Mutating a minibinder against a TerB family tellurite resistance protein

The target is a TerB family tellurite resistance protein from Sodaliphilus pleomorphus.

Target sequence: MIDSNLFNSHEKAVVVSLLIEMANVDDNVAFEELVTTNNIFARLGIDRDTFETGRALDTKYAIEAVKAMTDEQKIVLGKLLVEVIDADDKVTHAELALLNHICRQSGIDVILNKKEEKSPTEKSEKTRK

Starting binder sequence: QKILIKIARIKAVLKFKKWLKNILDKNLGSEALFLAFFEYFNEFVDEVKNLKVSPGERKRAIERLIKEFKKEFKSFVRERRRRRRRRRR

Predicted starting complex, target first:
Amino acid sequence: MIDSNLFNSHEKAVVVSLLIEMANVDDNVAFEELVTTNNIFARLGIDRDTFETGRALDTKYAIEAVKAMTDEQKIVLGKLLVEVIDADDKVTHAELALLNHICRQSGIDVILNKKEEKSPTEKSEKTRK
Amino acid sequence: QKILIKIARIKAVLKFKKWLKNILDKNLGSEALFLAFFEYFNEFVDEVKNLKVSPGERKRAIERLIKEFKKEFKSFVRERRRRRRRRRR
């Protein structure tokens, strides 16, 4: 389970901003995304003030803030973003595009690629046999 | 206590339903859904936690609230889709 102390208060607001943006990317929010997002907020110990701060954050500034996060924080955030878009077992093109944008701009993709060494292409020497 | 849980649930569902109507009437963005859910769902959870009920009773109470919120949300989505089509066309 996620440690509620993994993120400080400002970082929690950043997480709120990005999860809401992800769930709301095409203005078509699934109910399961609302439930999943709220469960994540509870797991992170997000209070009302932090929630409101995150709601008000500009998404571009939130993405920049992720760059300064630790590898562990970036991995967890990447998993949370995926958890939201996979909440109803459907991933839209818009959700995938936004996920890729956030991960590329924030540096999350670098960390996740290191963990995903068994890429389907498997052309890299990093493939373990 | 079962009656107190039922009262809390009815209140939360009515507040959620009223807020959903406000979103429709004012044509607010979907961001307002997160505030409504956060506010009224967590208010219910806090009320149930203050009642000395077993973890199982708490889980069932939360599951029932989610089911009722989902019913109201489905009606909201249908009506918002209908209103958005009329505005675009």

All structures and binding changes described here are computational predictions, not laboratory measurements.

The first mutant, Phe38Glu/Phe69Val, has far lower predicted affinity than the starting design. Phe38, on the binder's second helix, originally lies against target Phe41, Arg48 and Phe51, while Phe69, on the third, meets target Phe31. The mutant has no reliable placement on the target. Putting a charge on one aromatic patch and withdrawing bulk from another could each be responsible.

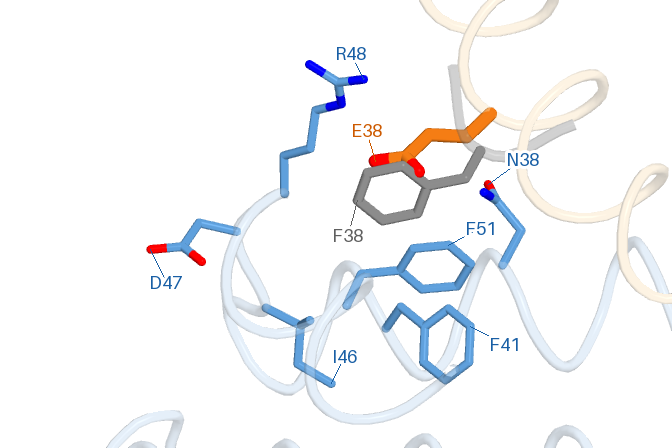
Phe38Glu near target Phe41, Arg48 and Phe51, with the old side chain in gray, the new one in orange and target residues in blue. Here and below, any dashes link polar atoms that lie close in one sampled model; some don't hold up in repeat predictions, and the text doesn't count them.

My read on Ala32Asp is a probable loss in predicted affinity. Binder Ala32, on the second helix, has no lasting contact, whereas aspartate forms a salt bridge with target Arg55. However, binder Asn42 loses its hydrogen bond to target Asn38. Binder Glu31 already pairs with Arg55 in the starting design, so a second acid may add little. The start remains the best design so far.

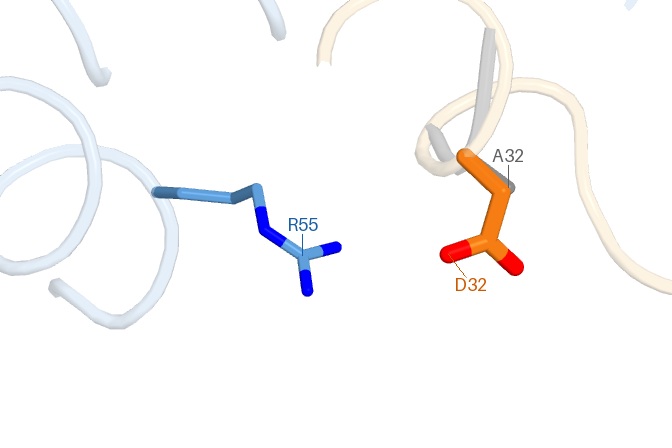
Ala32Asp beside target Arg55.

Carrying Glu79Arg, the binder is predicted to bind about as well as the best design so far. Neither side chain at this third-helix position stays in touch with the target, which probably explains why reversing the charge matters so little. Binder Arg84 gains a hydrogen bond to the backbone of target Asp27, without evident benefit, and the mutation is left behind.

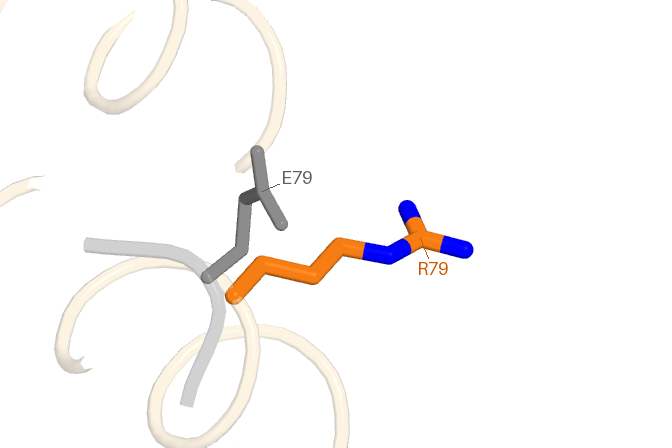
Glu79Arg, with no target residue close enough to draw.

Once Leu33Ser/Phe38Leu/Phe41Ser/Arg84Thr is introduced, predicted binding becomes much weaker. Beforehand, binder Leu33 rests on target Leu34, binder Phe38 covers the Phe41 and Phe51 patch of the target, binder Phe41 grazes target Asn38, and binder Arg84 pairs with target Asp27. No dependable complex emerges afterward. Shrinking three hydrophobic side chains while removing a salt bridge plausibly costs too much, though the blame cannot be divided.

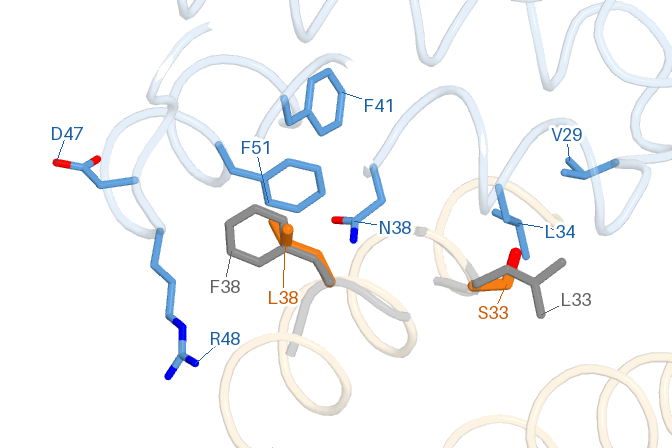
Phe38Leu and Leu33Ser near target Leu34, Phe41, Arg48 and Phe51.

The Phe16Arg/Ser30Val/Glu31Ser/Phe37Tyr form is expected to grip the target far less tightly, and its position is uncertain. The mutations replace binder Ser30, which hydrogen-bonds to target Asp27; binder Glu31, which pairs with target Arg55; and binder Phe37, which lies against target Phe31, Leu34, Val35 and Asn38. Phe16, on the binder's first helix, has no regular target contact, but arginine there might disturb the fold. No single mutation can be faulted.

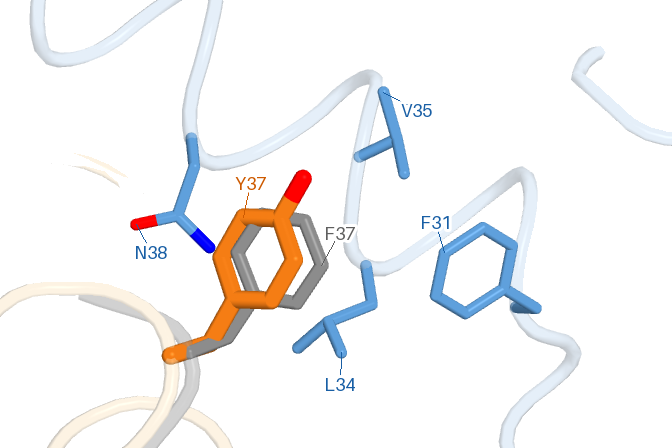
Phe37Tyr among target Phe31, Leu34, Val35 and Asn38.

Predicted binding after Ser30Asp/Glu31Val/Phe38Trp/Lys70Tyr is sharply reduced, again without a trustworthy complex. Binder Asp30 brings a negative charge to where serine bonded with target Asp27. Binder Val31 and Tyr70 cannot keep the salt bridges to target Arg55 and Glu32, and tryptophan may be too large for the space binder Phe38 filled. Any of these could contribute. The starting design still stands.

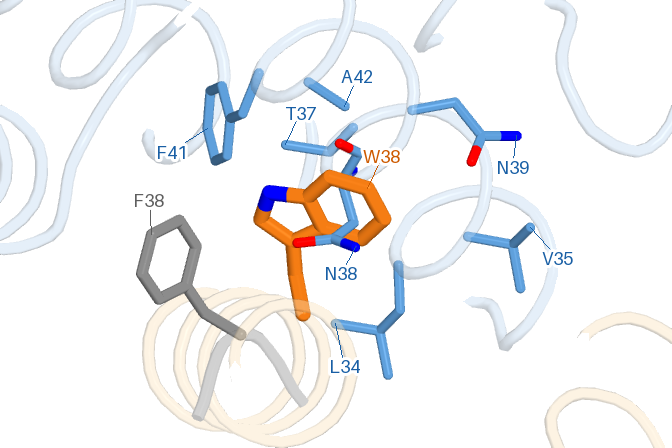
Phe38Trp, with the mutant laid onto the earlier design's pose, near target Thr37, Asn38 and Phe41.

The mutant Glu39Ile/Glu47Asp/Asn50Lys/Phe73Tyr has predicted affinity similar to the best design so far and is not kept. Binder Ile39 trades a salt bridge with target Arg48 for nonpolar contact with the same residue. Binder Tyr73 keeps target Phe31 and Leu34, loses Ala30, and hydrogen-bonds to the Val29 backbone. Binder positions 47 and 50 stay off the interface. The exchanges may each be mild, or may cancel.

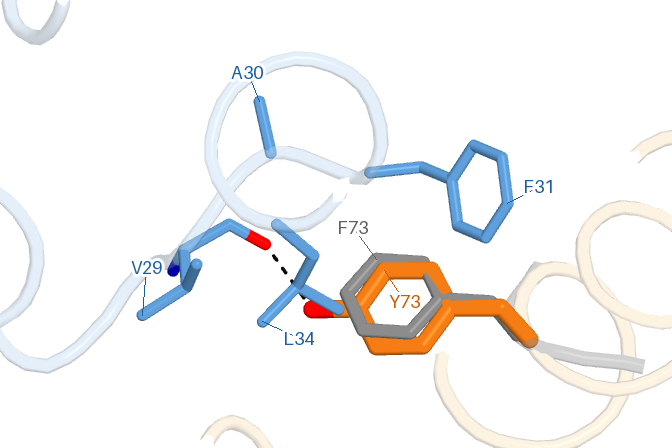
Phe73Tyr near target Val29, Ala30, Phe31 and Leu34.

I read Ser30Lys as a likely drop in predicted affinity. The binder's serine makes several hydrogen bonds with target Asp27. Lysine instead bonds to the backbone of target Asn24 and Asn28 and forms a salt bridge with Asp26, while binder Leu33 picks up target Val29. These contacts apparently do not repay the loss, perhaps because a long, flexible side chain is costly to hold in place.

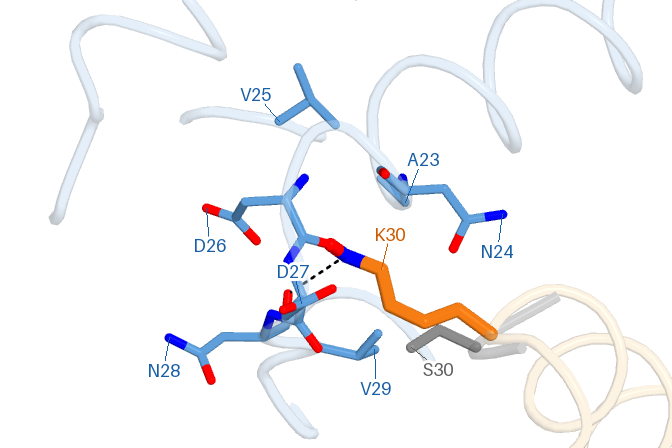
Ser30Lys beside target Asn24, Asp26, Asp27 and Asn28.

With Arg80His, the binder is predicted to be weaker than the best design so far. Arg80, on the binder's third helix, only brushes target Asp27 and Asn28, and histidine makes no lasting contact. Binder Ser30 also gives up its hydrogen bonds to Asp27 for one to target Asn24. The arginine may help position this acidic loop despite touching it so lightly.

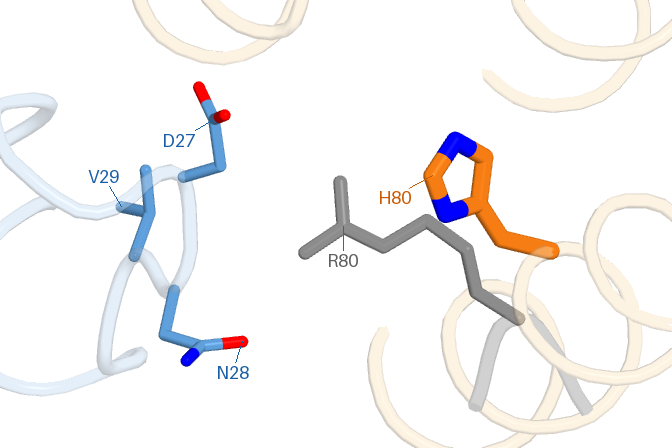
Arg80His near target Asp27, Asn28 and Val29.

Once Ser30Val/Phe34Met/Glu39Asp/Lys74Asp is introduced, the modelled binding becomes tighter. Binder Val30 abandons the Asp27 hydrogen bonds and settles against target Ala23, Asn24 and Val29. Binder Met34 keeps target Ile20, Ala23 and Thr37, and exchanges Asn24, Val29 and Leu34 for Phe41 and Phe51. Binder Asp39 preserves the salt bridge to target Arg48, and position 74 remains out of contact. Elsewhere, binder Phe73 gains target Val29, binder Phe38 loses target Phe51, and binder Lys70 loses its pairing with target Glu32.

A compact valine and a flexible methionine may fit this hydrophobic surface better, but no mutation is isolated. Val30 also appeared in an earlier mutant that fared badly, so its setting seems to matter. All four are carried forward as the best design so far.

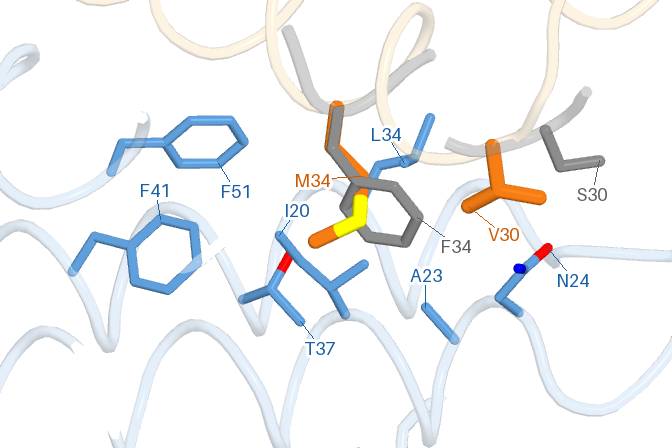
Phe34Met and Ser30Val near target Ile20, Ala23, Asn24, Phe41 and Phe51.

The Ala32Asp form of this new design is predicted to grip about as tightly as its parent. Aspartate again adds a salt bridge to target Arg55. Binder Leu33, Leu35 and Phe38 gain contacts with target Val29, Glu52 and Phe51, respectively, but binder Met34 slips away from target Thr37, Phe41 and Phe51. Gains and losses seem to balance, and the mutation is not retained.

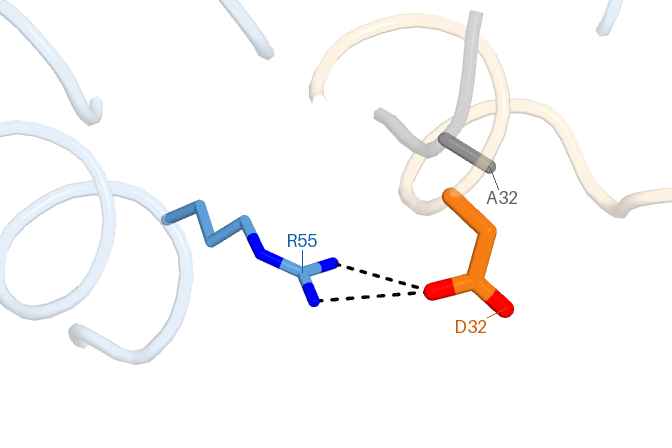
Ala32Asp next to target Arg55.

Computed binding after Val30Tyr/Met34Ser/Phe73Leu/Arg84Asn falls steeply, leaving no credible docked arrangement. Tyrosine may crowd the site that binder Val30 occupied, serine is too short to span the surface under Met34, and leucine removes the Phe73 ring from target Val29, Ala30, Phe31 and Leu34. Binder Arg84 was by now only skimming target Asp27, so I suspect the other three more.

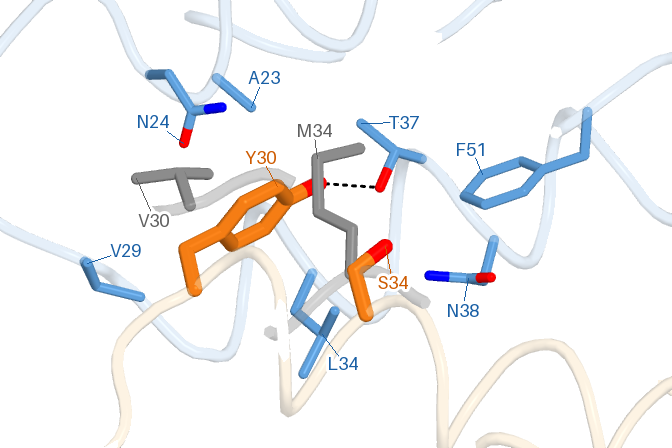
Val30Tyr and Met34Ser near target Ala23, Asn24, Val29, Thr37 and Phe51.

For the mutant Leu35Phe/Phe73Val, predicted affinity is lower than for the best design so far. Binder Phe35 keeps target Phe51 but loses the contact leucine had with Arg48. Binder Val73 still reaches target Phe31 and Leu34, but no longer Val29 or Ala30. Binder Leu33 and Val77 move onto target Val29 and binder Arg80 pairs with Asp27, apparently without making up the difference. Either mutation could account for the decline.

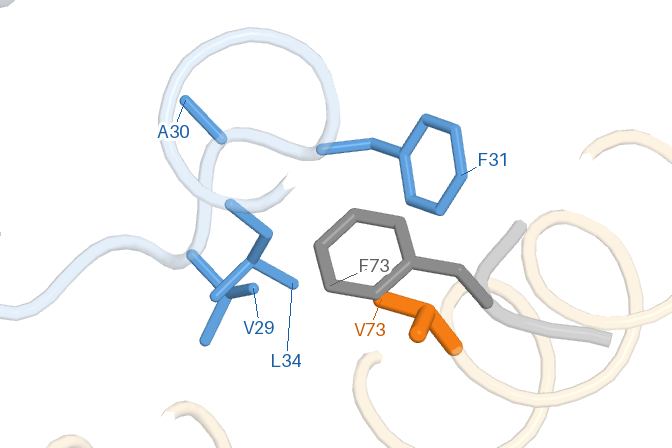
Phe73Val near target Val29, Ala30, Phe31 and Leu34.

My read on Val30Trp/Asn42Ser is that predicted affinity probably falls. Where binder Val30 sat snugly, tryptophan only grazes target Asn24, Asp27 and Val29. Binder Ser42 gives up a faint contact with target Asn38. Binder Met34 loses target Thr37, Phe41 and Phe51, although binder Phe38 and Phe41 gain contacts. The large ring may fit poorly, but its effect is not separated from the serine's.

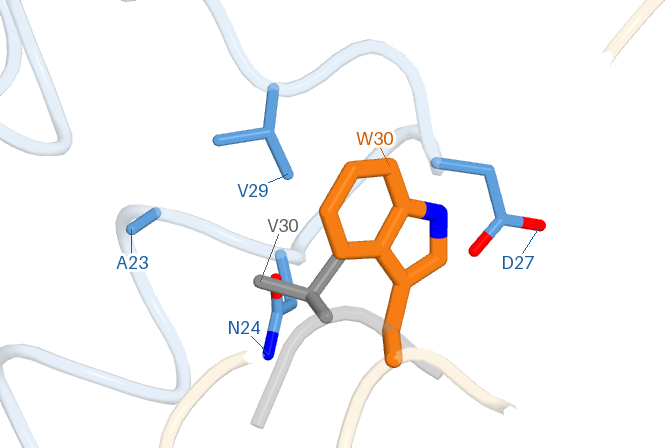
Val30Trp beside target Ala23, Asn24, Asp27 and Val29.

Carrying Ala32Asp/Phe37Tyr, the binder is expected to be stronger than the best design so far. Binder Asp32 forms its salt bridge with target Arg55, and binder Tyr37 meets the same target residues as phenylalanine: Phe31, Leu34, Val35 and Asn38. Since Asp32 alone made no real difference on this background, the tyrosine appears to matter, either by itself or together with the aspartate. The contacts do not show why. Both mutations are carried forward.

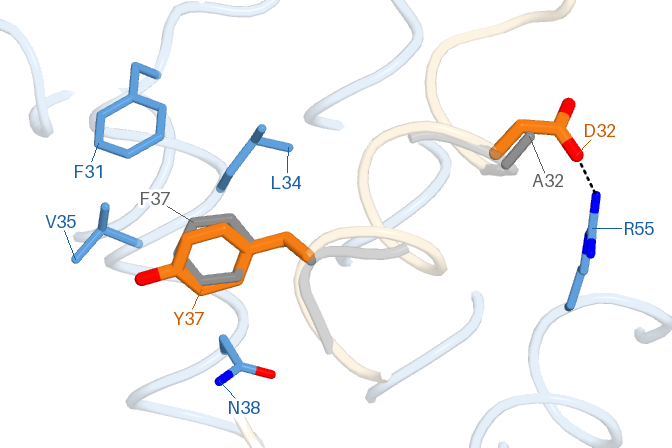
Phe37Tyr and Ala32Asp with target Phe31, Leu34, Val35, Asn38 and Arg55.

Once Met34Arg/Lys70Leu is introduced, the binder becomes far weaker in the prediction and has no well-defined place on the target. Binder Met34 had been lying against target Ile20, Ala23, Leu34, Thr37, Phe41 and Phe51, and binder Lys70 against target Phe31. Burying a charge in the methionine's largely nonpolar site is the likelier problem, though Leu70 is not tested alone.

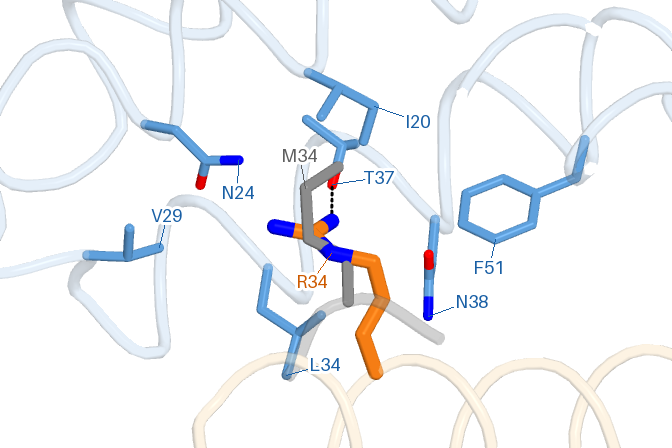
Met34Arg near target Ile20, Leu34, Thr37 and Phe51.

The Lys52Gly form is predicted to hold the target much less tightly. This binder loop position makes no steady target contact with either residue. Binder Ile66 loses target Phe31 and binder Phe73 loses Ala30, while binder Lys70 regains its salt bridge with Glu32. These shifts hardly explain so large a drop. Glycine may loosen the link between the second and third helices.

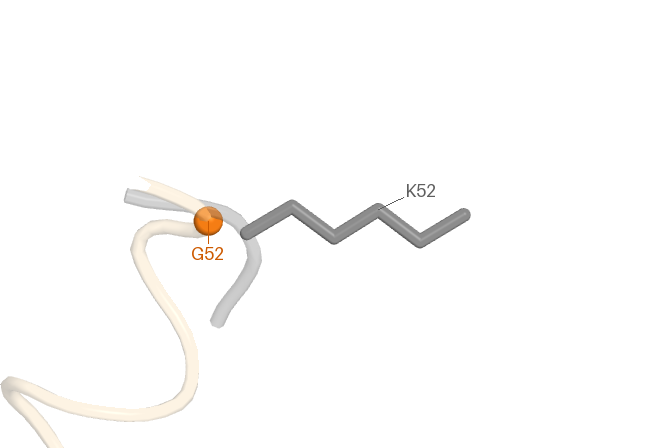
Lys52Gly, with no target residue near enough to be drawn.

Predicted binding after Glu31Ala is, tentatively, improved. By this stage binder Glu31 touches target Arg55 without forming a salt bridge, while binder Asp32 supplies that pairing. Alanine contacts target Ile20 instead. Removing a redundant charge beside a hydrophobic patch probably helps, and the mutation is kept.

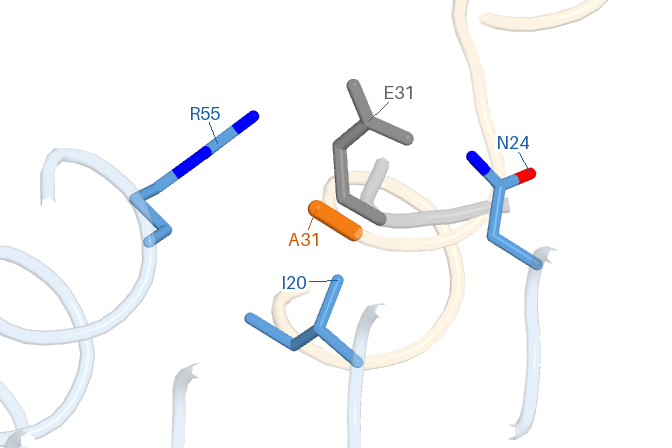
Glu31Ala near target Ile20, Asn24 and Arg55.

The best design overall carries Ser30Val/Glu31Ala/Ala32Asp/Phe34Met/Phe37Tyr/Glu39Asp/Lys74Asp. It is predicted to bind far better than the start, with a confidently modelled interface.

Final binder sequence: QKILIKIARIKAVLKFKKWLKNILDKNLGVADLMLAYFDYFNEFVDEVKNLKVSPGERKRAIERLIKEFKKEFDSFVRERRRRRRRRRR

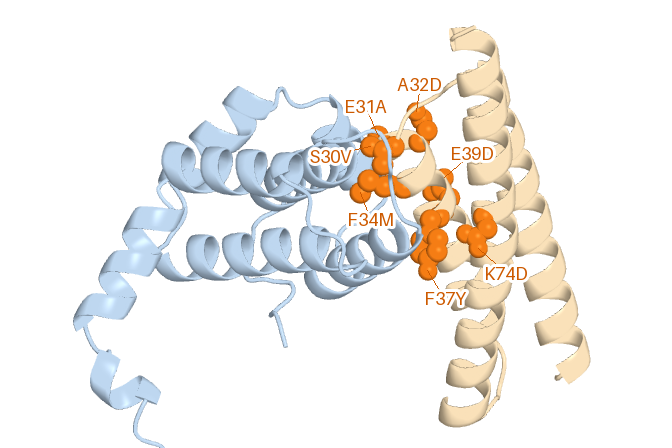
The final complex, with the target in pale blue, the binder in pale orange and side chains that differ from the start as orange spheres.

The predictions favor a hydrophobic face on the binder's second helix. That means compact Val30 against target Ala23, Asn24 and Val29, small Ala31 against Ile20, and flexible Met34 reaching Ile20, Phe41 and Phe51, flanked by binder Leu33 and Leu35. Aromatic rings suit binder position 37, beside target Phe31 and Val35, and position 38, beside target Phe41 and Arg48. From the third helix, binder Ile66, Phe69, Lys70 and Phe73 gather around target Phe31.

At the edges, the favored design sets binder Asp32 and Asp39 against target Arg55 and Arg48, and keeps Arg80 by the Asp27 loop, although an extra salt bridge alone never improved predicted binding. The predictions disfavor lysine at binder position 30, histidine at 80 and glycine at 52. With less certainty, because those mutations came in groups, they also argue against bulky rings at 30, polar or charged residues at 34, smaller side chains at 73 and replacing Phe38.